# Designing a nanobody against a bacterial RidA family protein

The target was a bacterial RidA family protein: MSDDIQRYPSSLPFPFSRAVRAGGFLFLSGQVPMSPSGEVVRGDIQTQTEAVMARIGETLESCGARFDQLVKVTVWLSDMAHFAGFNEVYQRHVQGALPVRSTVTAGLALGVDVEVEVQAWVGEG

The starting nanobody, numbered sequentially rather than by an antibody scheme, was: EVQLVESGGGLVQPGRSLTLSCAASGFIFKIEFATWYRQAPGKQRELVAFISDEGIQYADSVKGRFTISRDNAKNSIYLQMNSLRPEDTALYYCAALISLYDSGSRLRVYWGQGTQVTVSS

A model of the two together, with the target as the first chain:
């Protein structure tokens, strides 16, 4: 059995872990559309969502997890008009193993149109 | 090139106040996120305060005594430290996520080199 809480630190100097593993679950910080070089990815919602899902995938992989282990997803959109475009990209990444999901509107940091937070089941492996 | 420069540290008696400043030199568009850290000799670096458009967070050890603020017109981050205690003695660093051209564009993380705060009787 792993320790009660395992923290995967961020390299950034802000009060967020990249992920936290506890009780057989992995919790990721919410992700915004960012390039590997650290710039916000602008464009239509499909472009932004591709960037978000790529970052989630990289973090999951670095923690030894996969998209098919997701159990819960929270989505914030700047405007619900983005819902269909978001889903178009999202479904390609989580196809076949659908987590529970909430999707709501909110004002988002850095002027982005989407933020996604996920939790995964990573119990025994 | 953009640099963060801290100032305002010094030697003070317990119970007194200091204001730390962290100024971005060079051209920037906006300080998006900002953090003050401190590190005392032999201790781990501790997050003291964080500010973003979405809110402010403080370490429990400083809540109610310290206040972080940001003035984007002056490209500066401040830490007002009231009711200082000997255990606040540390090297204080700022760090920031800065947009160079417009909000969310050309984001870079910058670190200051630190300013010493010493609280002793």
């Amino acid at each position: 059995m792993s320790d009660d809480i395992q923290r995967y630190p961020s390299s950034l100097p802000f009060p967020f872990s990249r992920a936290v593993r506890a009780g057989g679950f992995l919790f990721l910080s919410g992700q915004v559309p960012m390039s590997p070089s650290g710039e916000v990815v602008r464009g239509d919602i499909q472009t932004q969502t591709e960037a978000v899902m790529a970052r989630i995938g990289e973090t999951l992989e670095s923690c030894g997890a996969r998209f098919d282990q997701l159990v819960k997803v929270t989505v914030w959109l700047s405007d619900m008009a983005h819902f269909a475009g978001f889903n178009e990209v999202y479904q390609r990444h989580v196809q076949g193993a659908l987590p529970v999901r909430s999707t709501v509107t909110a004002g988002l940091a850095l002027g982005v149109d989407v933020e996604v937070e996920v939790q995964a089941w990573v119990g025994e492996g | 090139e953009v640099q963060l420069v801290e100032s305002g540290g010094g030697l003070v008696q317990p119970g007194r106040s200091l204001t730390l400043s962290c100024a971005a030199s060079g051209f920037i568009f906006k300080i998006e996120f900002a953090t003050w850290y401190r590190q005392a000799p032999g201790k781990q670096r501790e997050l003291v305060a964080f500010i973003s458009d979405e809110g402010i967070q403080y370490a429990d050890s400083v809540k109610g005594r310290f206040t972080i603020s940001r003035d984007n017109a002056k490209n500066s981050i401040y830490l007002q430290m009231n009711s200082l205690r000997p255990e606040d003695t540390a090297l204080y660093y700022c760090a920031a996520l800065i947009s160079l051209y417009d909000s969310g564009s050309r984001l870079r993380v910058y670190w200051g080199q630190g300013t010493q705060v010493t609280v002793s009787s």

All structures and binding effects described here were computed, not measured in experiments.

1. A95I+L97V put beta-branched side chains into the binder's CDR3. The starting design had no reliable placement on the target, so the old residues had no assignable contacts. Predicted affinity was lower, and the start remained the best design so far. The variant's placement was also uncertain, leaving the loss unexplained.

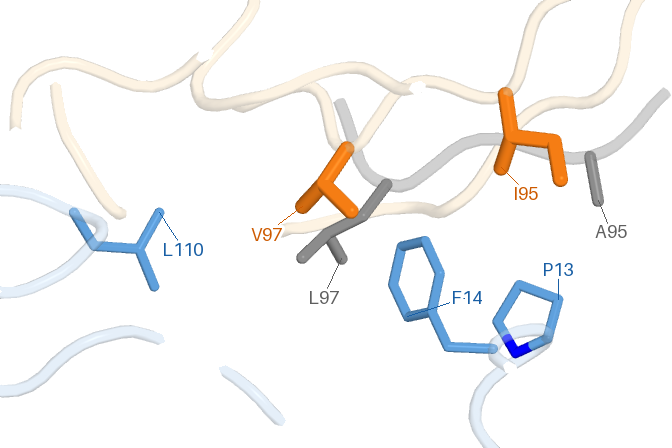
A95I+L97V with target P13, F14 and L110, showing old side chains in gray, new ones in orange and target residues in blue. Only one of the repeated predictions is pictured each time, with dashes for its possible hydrogen bonds; the text goes by what most predictions agree on, which may be fewer bonds.

2. F33E+G104Q exchanged a CDR1 aromatic ring for an acid and gave a CDR3 glycine a polar side chain. Neither old residue had known partners. The variant was predicted to bind worse and was dropped, with no dependable interface to show why.

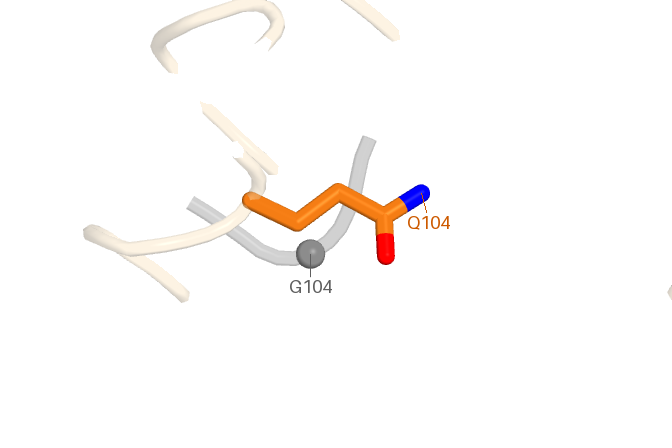
G104Q, with the old binder laid onto the new pose and no target residue close enough to draw.

3. T35V swapped a hydroxyl for a methyl at a CDR1 position whose contacts were undefined. This was expected to be a weaker binder, so T35 stayed. No trustworthy contacts emerged, but the similar shapes of threonine and valine suggested that the hydroxyl mattered.

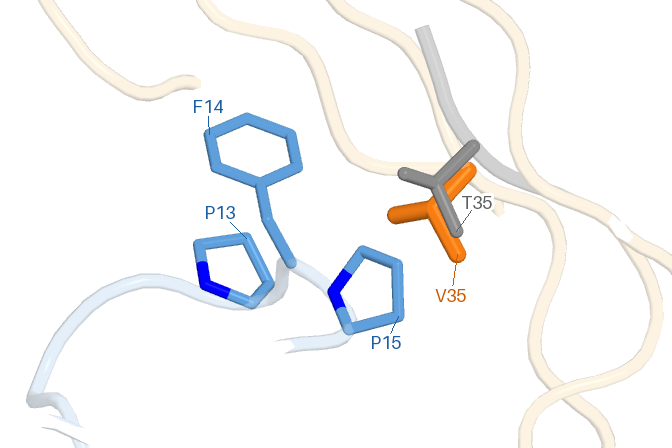
T35V with target P13, F14 and P15.

4. G104F+L107H introduced aromatic rings at CDR3 positions with no established partners. Predicted affinity was lower than for the start, and the pair was discarded. The binding geometry remained too uncertain to explain the result.

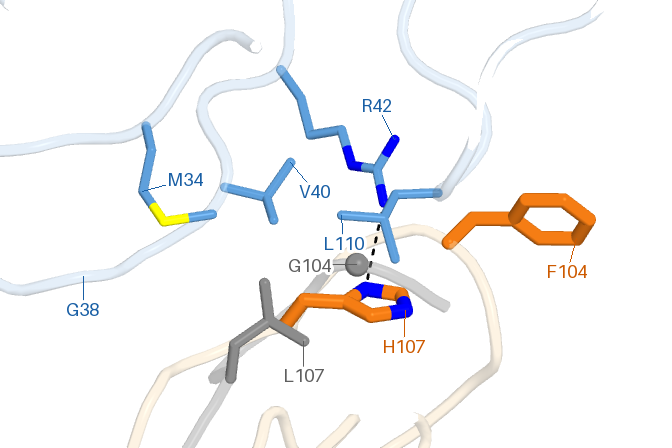
G104F+L107H with target M34, G38, V40 and R42.

5. F50L+S105V removed a ring from CDR2 and a hydroxyl from CDR3, neither with a known interface role. The variant was predicted to bind worse and was set aside. It found no convincing placement, and either replacement could have been responsible.

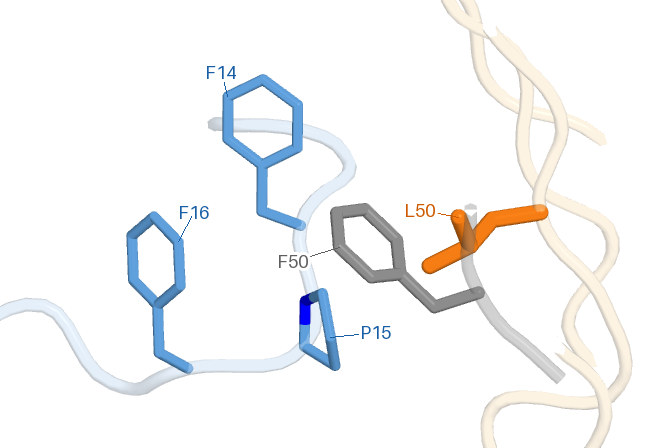
F50L with target F14, P15 and F16.

6. T35S+R106P trimmed a CDR1 methyl while keeping the hydroxyl, and put proline into CDR3. The old contacts were unknown. The result was expected to be a weaker binder and was not kept. Proline may have constrained the loop unfavorably, though there were no reliable contacts to support this.

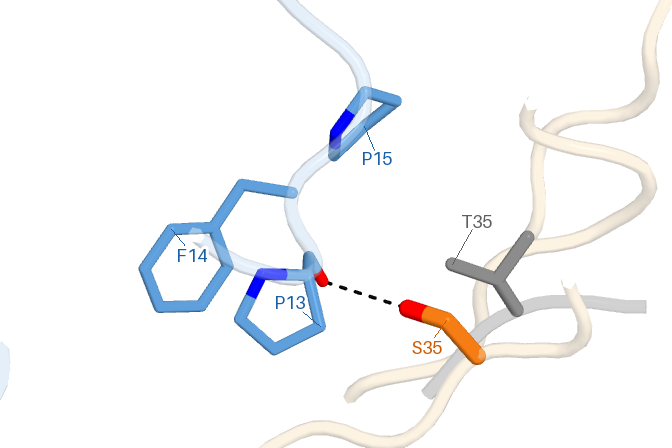
T35S with target P13, F14 and P15.

7. E54L+A95Y removed a CDR2 charge and added bulk at the base of CDR3, again with no defined contacts beforehand. Predicted affinity was lower, so both were dropped. The interface stayed unresolved, as did the cause.

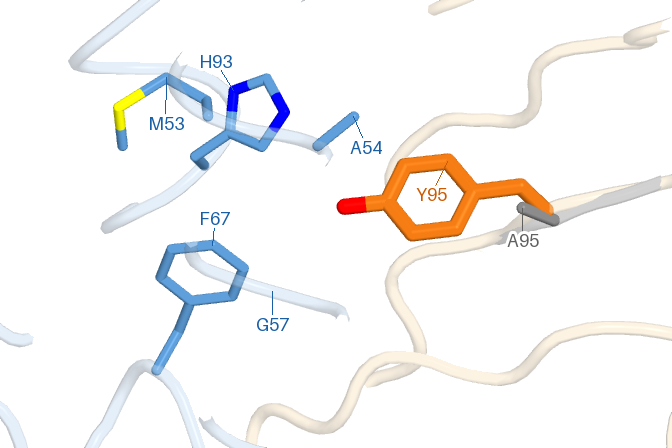
A95Y with target M53, A54, G57, F67 and H93, the old binder laid onto the new pose.

8. A96G+L107N made CDR3 more flexible and more polar, replacing residues without assigned partners. This variant was predicted to bind worse and was discarded. Its uncertain placement offered no explanation.

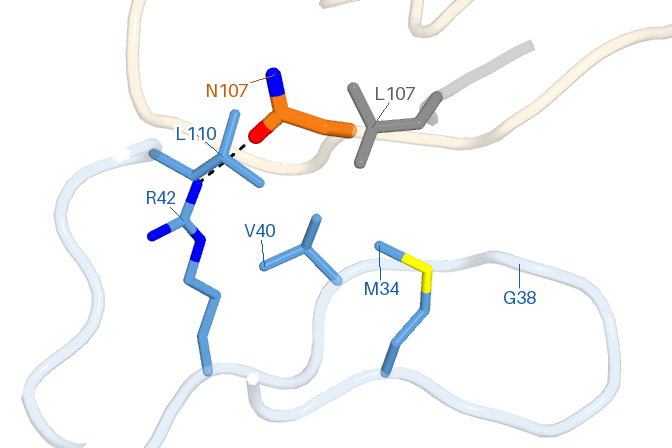
L107N with target M34, G38, V40 and R42.

9. E32L+G104K raised the binder's net charge through CDR1 and CDR3 positions whose contacts were unknown. Predicted affinity was about the same, and no credible interface appeared. The start remained the best design so far.

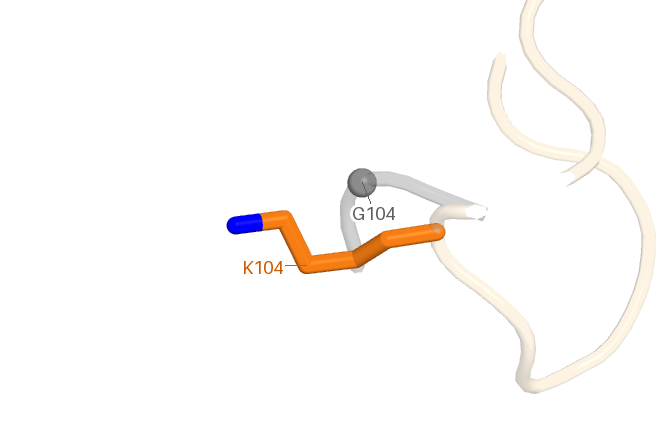
G104K, with the old binder laid onto the new pose and no target residue near enough to show.

10. F50Y+R106K added a hydroxyl to the CDR2 ring and exchanged one positive CDR3 side chain for another. Neither old residue had established contacts. The variant was expected to be a weaker binder and was dropped, without a settled geometry to reveal why.

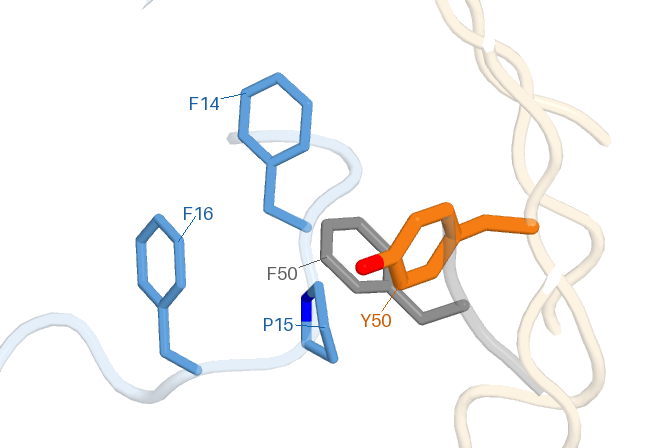
F50Y with target F14, P15 and F16.

11. L107I+R108K moved a hydrophobic branch closer to the CDR3 backbone and shortened its positive neighbor. The old residues had no assigned partners. Predicted affinity was far higher, making this the best design so far. The binder now had a well-defined placement: its I107 rested against target V40, their backbones hydrogen bonded, and its K108 lay against target E39. Isoleucine favors extended backbones and may have encouraged this pairing, although neither replacement was tested alone.

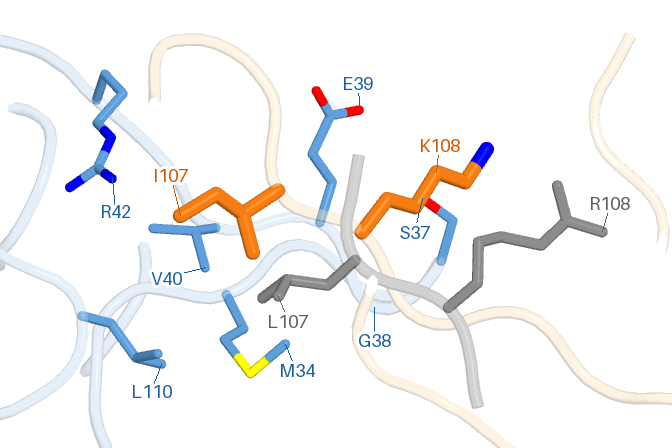
L107I+R108K with target S37, G38, E39, V40 and R42.

12. T35L+F50E was made on top of L107I+R108K. In CDR1, binder T35 had hydrogen bonded to the backbone of target P13, while F50 in CDR2 had leaned on target P15. The variant was predicted to bind far worse and was discarded. It could no longer be placed reliably. Leucine's side chain cannot form that hydrogen bond, and glutamate is a poor partner for a proline ring, so either could have contributed.

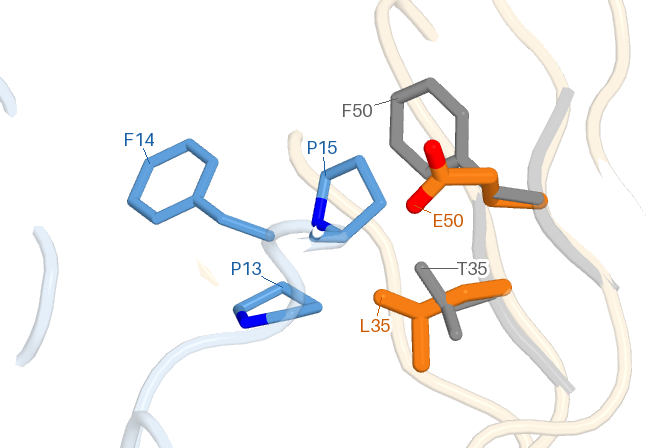
T35L+F50E with target P13, F14 and P15, the variant laid onto the earlier design's pose.

13. F50Y+V109M altered the CDR2 ring touching target P15 and a CDR3 valine that had contacted target P13 and G38, pairing backbones with the latter. Predicted affinity was far lower, and neither replacement was kept. The defined interface disappeared. The added hydroxyl or the longer, unbranched methionine may have fitted poorly against the target's prolines.

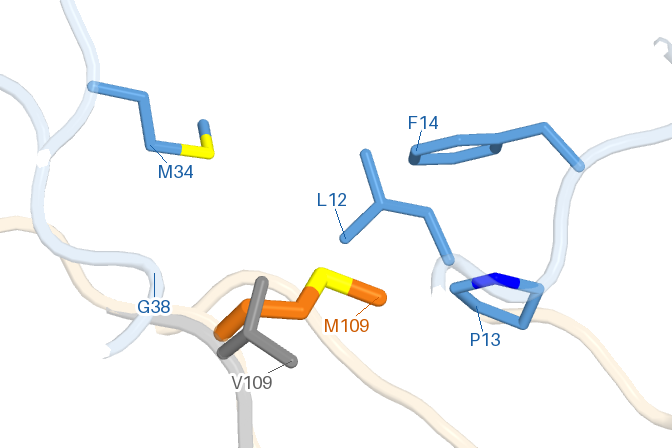
V109M with target L12, P13, F14, M34 and G38.

14. K108T+V109I shortened the CDR3 side chain lying against target E39, removing its charge, and enlarged the valine beside target P13 and G38. This was expected to be a far weaker binder and was dropped. Its placement became uncertain. Losing a positive charge near the glutamate, crowding the valine's site, or both could have been the cause.

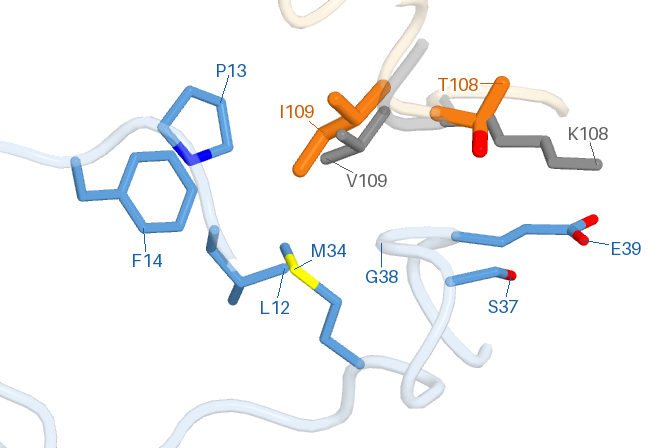
K108T+V109I with target P13, S37, G38 and E39.

15. F33V+G104K shrank a CDR1 residue that had touched target P13 and F14, and replaced a CDR3 glycine whose backbone had hydrogen bonded to target R42. The variant was predicted to bind better and became the best design so far. Binder V33 touched only F14, and K104 kept the backbone bond. Binder F50 gained contact with target P13 and F14, and binder L97 with F14. Meanwhile, binder Y37 and A95 lost their packing against P13, as did binder W111 against target L12. The smaller valine may have let the target loop settle differently while keeping its surroundings nonpolar, unlike the earlier glutamate. However, its effect was not separated from that of G104K.

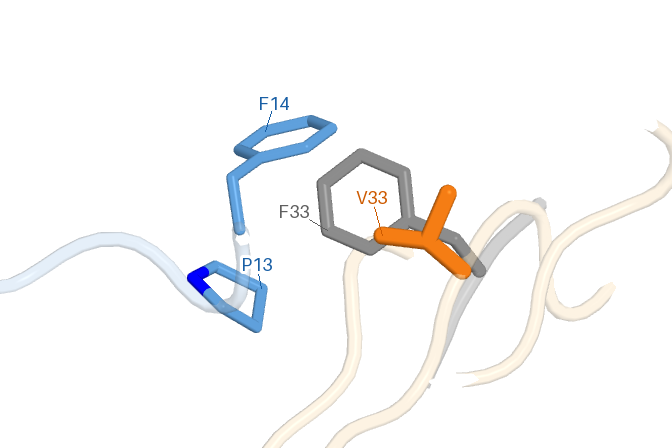
F33V with target P13 and F14.

16. A95V enlarged a residue at the base of CDR3 that had only grazed target P13. Predicted affinity was higher, and the replacement was kept. Binder V95 now sat against P13. In the framework, Q44 gained a hydrogen bond to the backbone of target R7, and both Q44 and R45 gained packing against target P9. Valine probably filled a small gap. The larger isoleucine and tyrosine had fared worse here, but each came with another replacement and before the interface was defined.

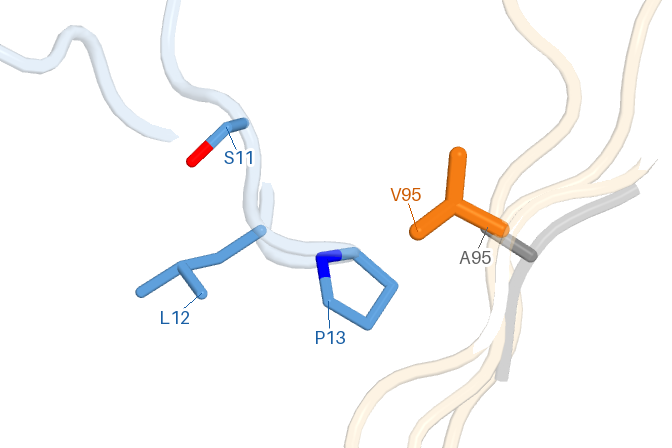
A95V with target S11, L12 and P13.

The best design overall carried F33V+A95V+G104K+L107I+R108K, had a confidently modelled interface, and was predicted to bind far better than the start.

Its sequence was: EVQLVESGGGLVQPGRSLTLSCAASGFIFKIEVATWYRQAPGKQRELVAFISDEGIQYADSVKGRFTISRDNAKNSIYLQMNSLRPEDTALYYCVALISLYDSKSRIKVYWGQGTQVTVSS

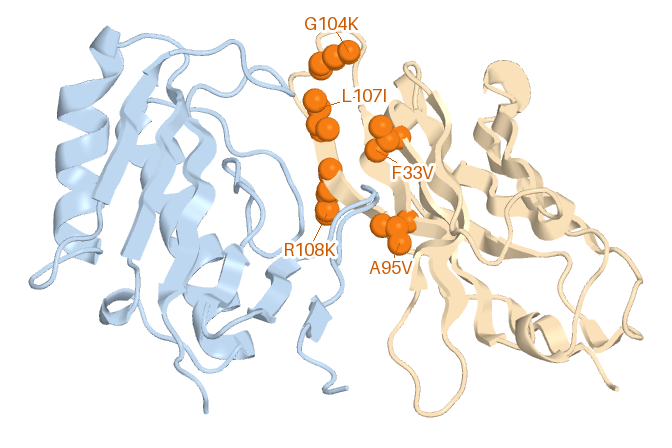
The whole final complex, with the target pale blue, the binder pale orange and side chains that differ from the start as orange spheres.

The predictions favored a binder that surrounded the target's P13, F14 and P15 with nonpolar side chains. These included valines at binder positions 33 and 95, leucines at 47 and 97, and phenylalanine at 50. Hydrogen bonds to the target backbone accompanied this packing: binder T35 to P13, Y37 to L12, Q44 to R7, R45 to P9 and S10, and W111 to S11.

They also favored a CDR3 running along the target loop from S37 to R42. The binder's beta-branched I107 and V109 paired backbones with target V40 and G38. Its positive R106 and K108 lay against target E39, with R106 forming a salt bridge, while position 104 reached target R42 through its backbone.

The clearest thing to avoid was removing the hydroxyl of binder T35, which lowered predicted affinity even as a lone replacement. Once the interface had formed, variants replacing binder F50, K108 or V109 also brought large predicted losses. Those replacements came in pairs, so individual blame remained uncertain, but even conservative combinations fared poorly.